# Minibinder design against a DUF3958 protein

The target was a DUF3958 domain-containing protein from Bacillota.

Target sequence: MVKDKSANERYEYNQKILQTERELEDLNTQHYQLKNTLENFEQTTEKEFRNLLEIDNEMMKRGSFSAQWDFEENQGKAQFLKNFLTQQQENLTHAFSQESQKLEDQREQFQGERDHLPWD

Starting binder: MELSEEDEELFERYDHKKRYEQFDRYLRGIKDLIRFAQNSKLSKPLKFVFLNIVPSLIVMAAEDGGEEDPEMAKEQMKAVEKLYKKAKKMR

In silico complex, binder last:
Amino acid sequence: MVKDKSANERYEYNQKILQTERELEDLNTQHYQLKNTLENFEQTTEKEFRNLLEIDNEMMKRGSFSAQWDFEENQGKAQFLKNFLTQQQENLTHAFSQESQKLEDQREQFQGERDHLPWD
Amino acid sequence: MELSEEDEELFERYDHKKRYEQFDRYLRGIKDLIRFAQNSKLSKPLKFVFLNIVPSLIVMAAEDGGEEDPEMAKEQMKAVEKLYKKAKKMR
């Protein structure tokens, strides 16, 4: 079917475009799901740190010097984890945006190549 | 300056329980991140999670959790590290 080669190539580009659109959708879903997973992890750990700090604070009020050290240590660990996760969320959002842009450019490239195929 | 013996004992028991609960939930969160990456096609951003975020969280867990029940903490850490290594090989 040599005279139908442009029709076959046009079909192949249309399939590549559809696949790229599916990959964009999957990427967006992955970003949303990962963001939620990390937020849940952060919220859970923050709750547990608050519980520890409450205990330490009560014992500090009763004069415990060891609880003073525990309070400062736990507060520092909680803040470090929060800062780490915040930074990673920002890095991930940027990485997903870059990957999304690559797929958008890929889709536009296939569309352009398809549109330049001869009709004869 | 001294707390009653009963107050000190109560504080230690409650503190140990809460530290263990925190460690356990922390490890469960790490497992969730590993399973998420394992169940998804590894895009470049997901490789970042698996190669950078997960190992850092494992290190932090090791620093936080071993003193309260070192043997149990060691076993739980070993299980998480095994899951991580298995997931890494599949990619």

All structures and changes in binding were computed predictions, not laboratory measurements.

## 1. L57F

Binder L57, in helix 2, rested against target F41 and F84. L57F rendered the binder far less sticky in the prediction. No reliable bound arrangement emerged, possibly because the space between those aromatic rings could accommodate leucine but not another ring.

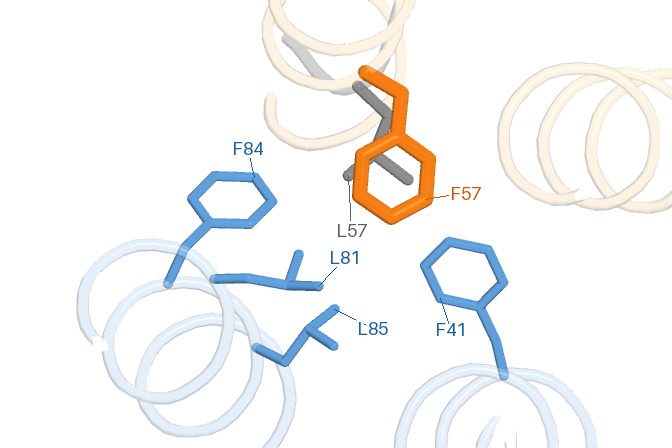
L57F near target F41, L81, F84 and L85, with the old side chain gray, the new one orange and target residues blue. In every panel, a dashed line is a polar contact in that particular model; the text goes by what most predictions agree on, which may be fewer bonds.

## 2. S40Q

Binder S40, in the loop between helices 1 and 2, had no consistent target contact. S40Q was a predicted improvement and became the template. Glutamine brushed target Q30 and Q33, so its longer reach may have added a little polar contact.

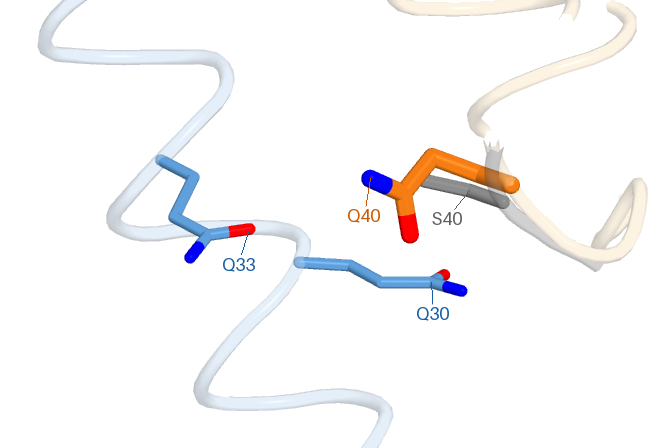
S40Q beside target Q30 and Q33.

## 3. E21K

Binder E21, in helix 1, made no lasting contact with the target. With E21K, the modelled interaction was severely undermined. Lysine also stayed clear, while binder R25 gained contact with target T44. These contacts did not explain the loss, and the change was dropped.

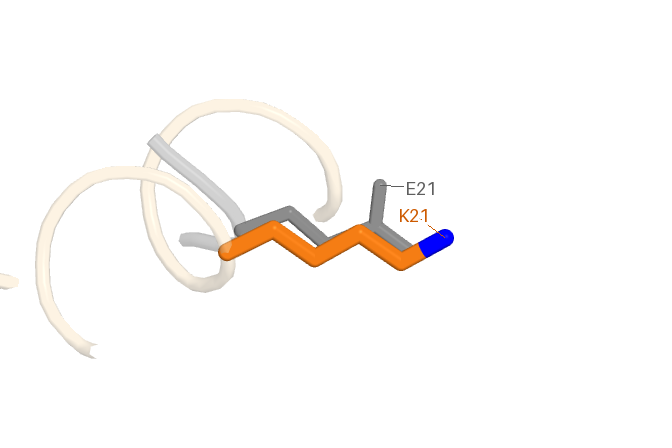
E21K, with no target residue close enough to draw.

## 4. N52F

Binder N52, in helix 2, did not regularly engage the target. Given N52F, predicted binding dropped. The ring met target F84 and Q88, and distant binder F11 gained target I55, D56 and A67. The added bulk may have shifted the whole binder unfavorably, and the template kept asparagine.

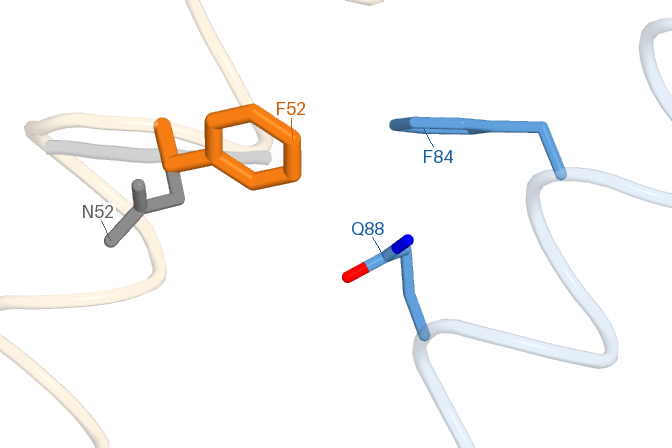
N52F beside target F84 and Q88.

## 5. F11R

Binder F11, in helix 1, lay against target M59 and R62. The computed call for F11R was that binding went down. Arginine retained M59 but lost R62, plausibly because a positive side chain suited that positive neighbor less than a ring did. F11 stayed.

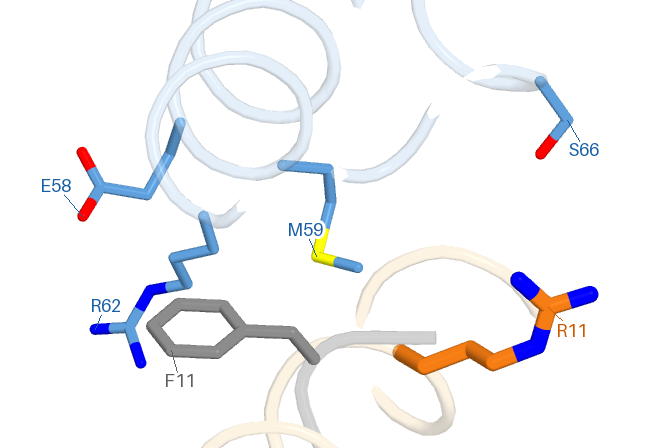
F11R near target E58, M59, R62 and S66.

## 6. F48K+D64S

In helix 2, binder F48 had no persistent contact in the template, while D64 formed a salt bridge with target K77. Under F48K+D64S, predicted binding suffered, and neither change was kept. K48 remained unengaged, S64 only grazed K77, and binder R19 now sat near that like charge. Reduced contact with K77 was a plausible cause, though the changes were not separated.

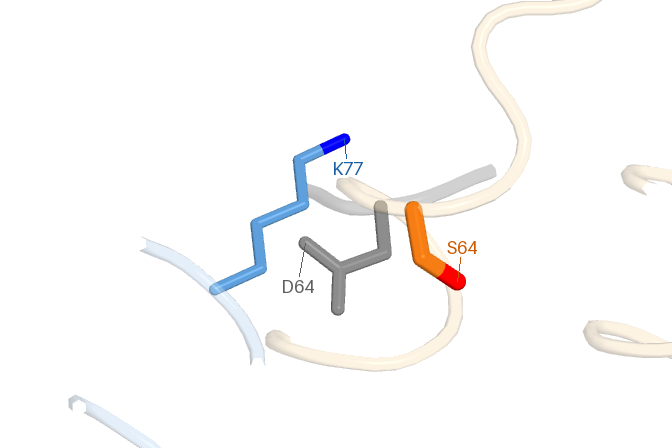
D64S beside target K77.

## 7. F48V

This variant changed only binder F48, which lacked a stable partner on the target. F48V left the modelled binder about as sticky as before. Valine found no partner either, although binder Q22 gained target L52. The ring appeared dispensable, but the template was unchanged.

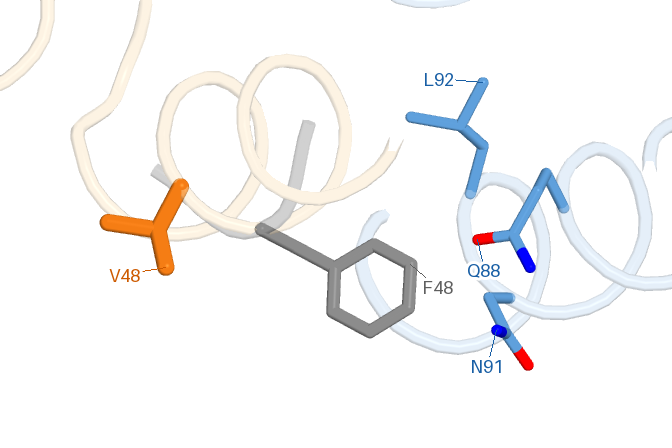
F48V near target Q88, N91 and L92.

## 8. L3Y+I30T

Binder L3, in the N-terminal loop, leaned on target R62, and I30, in helix 1, skimmed target F41. L3Y+I30T was predicted to be a major setback. Y3 added target M59, T30 lost F41, and binder R25 gained target T44. Polar threonine may have weakened the hydrophobic face of helix 1, but tyrosine could also have been responsible. Both were discarded.

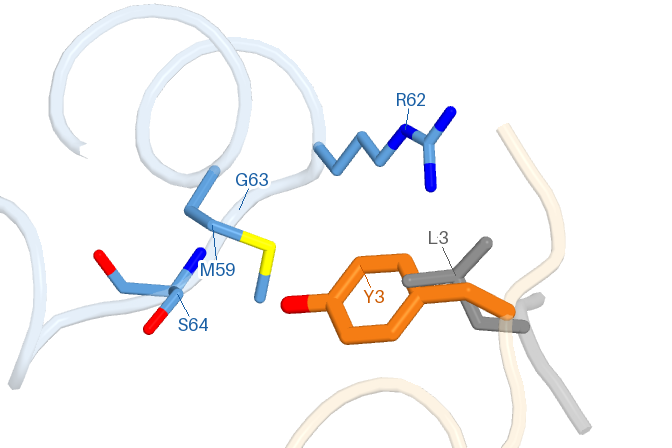
L3Y near target M59, R62, G63 and S64.

## 9. K18F+F36Y

In helix 1, binder K18 contacted target I55, and F36 contacted target Q33 and L34. With K18F+F36Y, the predicted interaction was badly undermined, and the pair was dropped. The binder could not be placed with confidence. Either the ring at 18 or the hydroxyl at 36 might have crowded the interface.

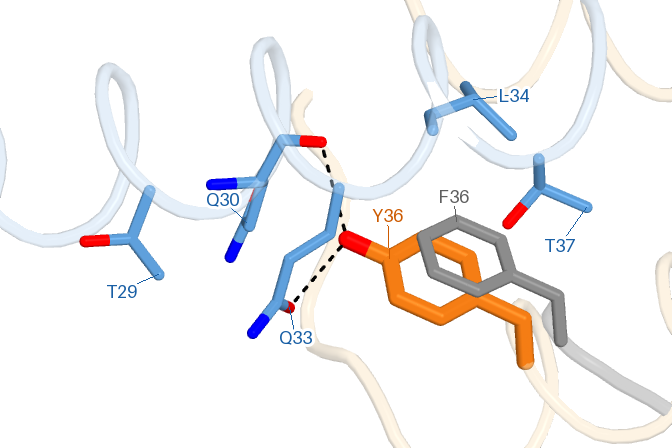
F36Y near target T29, Q30, Q33, L34 and T37.

## 10. Y14E

Binder Y14, in helix 1, sat against target I55. Given Y14E, computed binding fell sharply, so tyrosine stayed. Glutamate still reached I55, while binder F11 gained target E58 and binder R25 gained target T44. A charge may have been a poor cover for isoleucine in this template, though the contacts alone did not account for so large a loss.

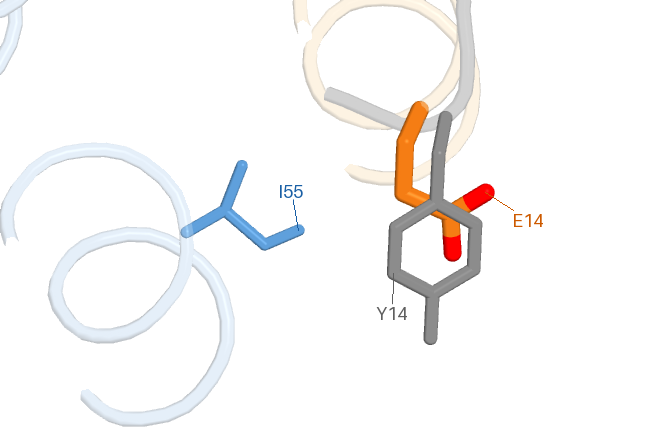
Y14E beside target I55.

## 11. L3F+Q22S+F36R

Binder L3 touched target R62, Q22 in helix 1 touched target E48, and F36 touched target Q33 and L34. The prediction for L3F+Q22S+F36R was that binding went steeply down. No dependable complex was obtained, and nothing was carried forward. Shortening residue 22 or putting a charge beside target L34 could have cost hydrophobic contact, but no single change could be blamed.

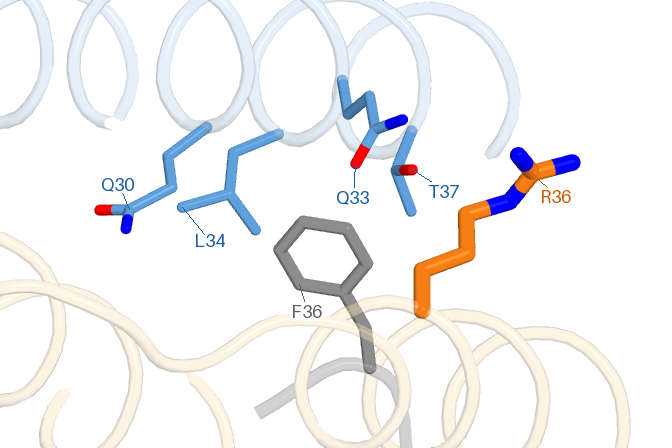
F36R near target Q30, Q33, L34 and T37.

## 12. R25A+F36V+D64F

Binder R25, in helix 1, and D64 formed salt bridges with target E48 and K77, respectively, while F36 lay on target Q33 and L34. Under R25A+F36V+D64F, predicted binding improved, and this variant became the template.

A25 lightly touched target T44 and E48, V36 met target T37, and F64 lay against K77. Binder F11 gained target E58, and binder E21 came near the like-charged target E48. Neither salt bridge was therefore essential in this combination. A ring can cover lysine's hydrocarbon stem, which the serine tried earlier could hardly do, but credit belonged to the three changes together.

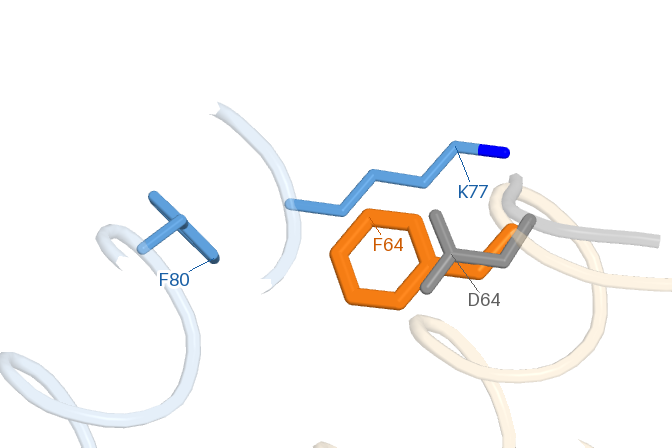
D64F beside target K77 and F80.

## 13. Q22I+L33F

In helix 1, binder Q22 contacted target E48 and F49, and L33 contacted target T37 and L38. Q22I+L33F rendered the modelled binder stickier, and both changes entered the template. Each residue kept its partners, with I22 adding target L52 and F33 adding target F41. Fuller coverage of hydrophobic surface probably helped, although their separate contributions were unknown.

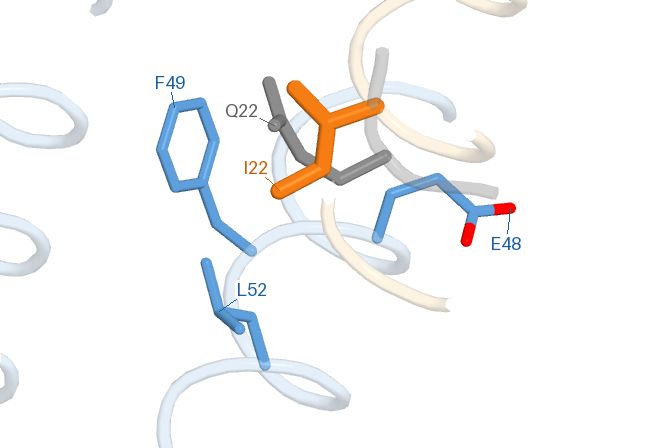
Q22I beside target E48, F49 and L52.

## 14. Y14E+E63K+E71K

Binder Y14 now only grazed target I55. Binder E63, in helix 2, formed a salt bridge with target K77, and E71, in helix 3, had no regular contact. Y14E+E63K+E71K was a predicted wash and was not adopted.

E14 still grazed I55, K63 gave up the bridge for a faint contact, and K71 remained unengaged. Y14E had been costly alone, so either this template depended less on tyrosine or the other changes compensated.

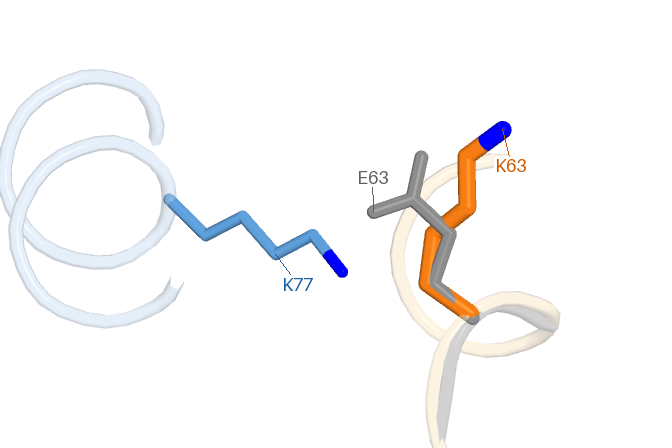
E63K beside target K77.

## 15. K18T

Binder K18 now lay against target N51, L52 and I55. With K18T, the computed interaction was essentially undisturbed, and the template stood. Threonine kept all three partners, suggesting that lysine's charge was unnecessary. Elsewhere, binder D7 formed a salt bridge with target R62, binder M1 lost that residue, and binder M60 gained target L81.

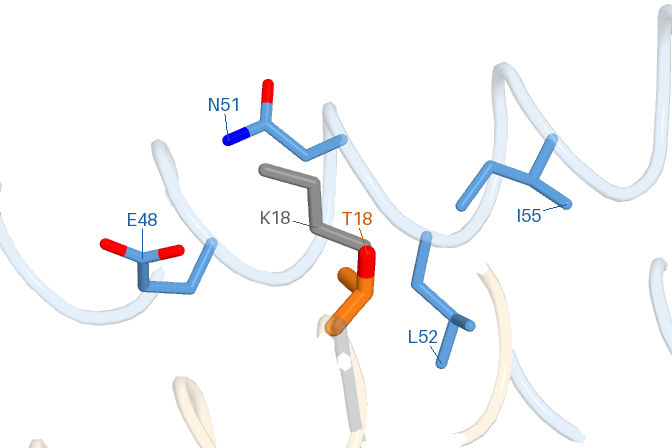
K18T near target E48, N51, L52 and I55.

## 16. L3P+F33W

Binder L3 contacted target R62, and F33 contacted target T37, L38 and F41. Given L3P+F33W, predicted binding dropped, and both were rejected. P3 moved to target M59 and S64, and W33 lost T37. Binder M1 and V36 also lost target R62 and L34, respectively. Proline may have redirected the terminus, or tryptophan may have been too large for its site.

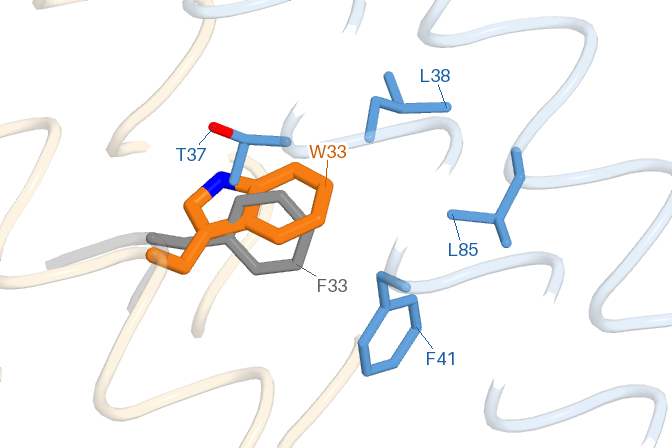
F33W near target T37, L38, F41 and L85.

## The final design and what the target favored

The best design was variant 13, which carried Q22I+R25A+L33F+F36V+S40Q+D64F. Its modelled interface was confident, and it was predicted to bind far better than the starting binder.

Final binder: MELSEEDEELFERYDHKKRYEIFDAYLRGIKDFIRVAQNQKLSKPLKFVFLNIVPSLIVMAAEFGGEEDPEMAKEQMKAVEKLYKKAKKMR

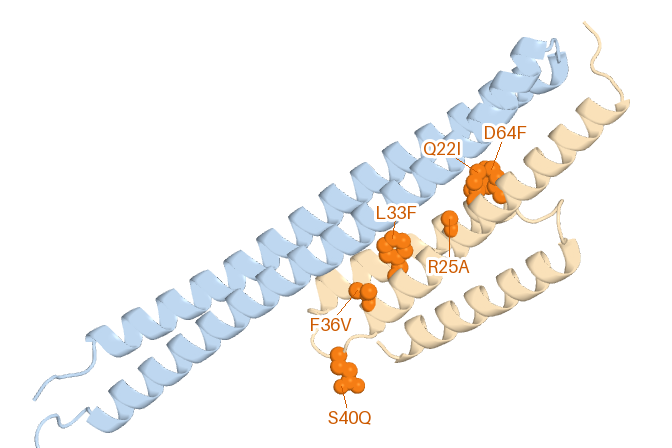
The final complex, with the target pale blue, the binder pale orange and the changed side chains as orange spheres.

The predictions favored hydrophobic side chains of moderate, well-matched size along the target's helices. Binder Y26, F33 and L57 surrounded target F41, while I53, L57 and M60 covered target F84. Binder I22 and F64 met target F49, and F11 covered target M59 and R62. Among these, single changes supported leucine at 57 and phenylalanine at 11. Isoleucine at 22, phenylalanine at 33 and 64, alanine at 25 and valine at 36 were supported only in combinations, and Y26, I53 and M60 were never varied.

At the polar edge, the predictions favored glutamine at binder 40, next to the backbone hydrogen bonds from binder K41 and S43 to target Q30. Binder 18 tolerated threonine and 48 tolerated valine, while individual salt bridges appeared replaceable.

The changes to avoid, by prediction, were phenylalanine at binder 52 or 57, arginine at 11, lysine at 21 and, at least in the earlier template, glutamate at 14. Replacements for L3, and tyrosine or arginine at 36, appeared only in unfavorable combinations, as did tryptophan at 33, so they remained suspect without being individually ruled out.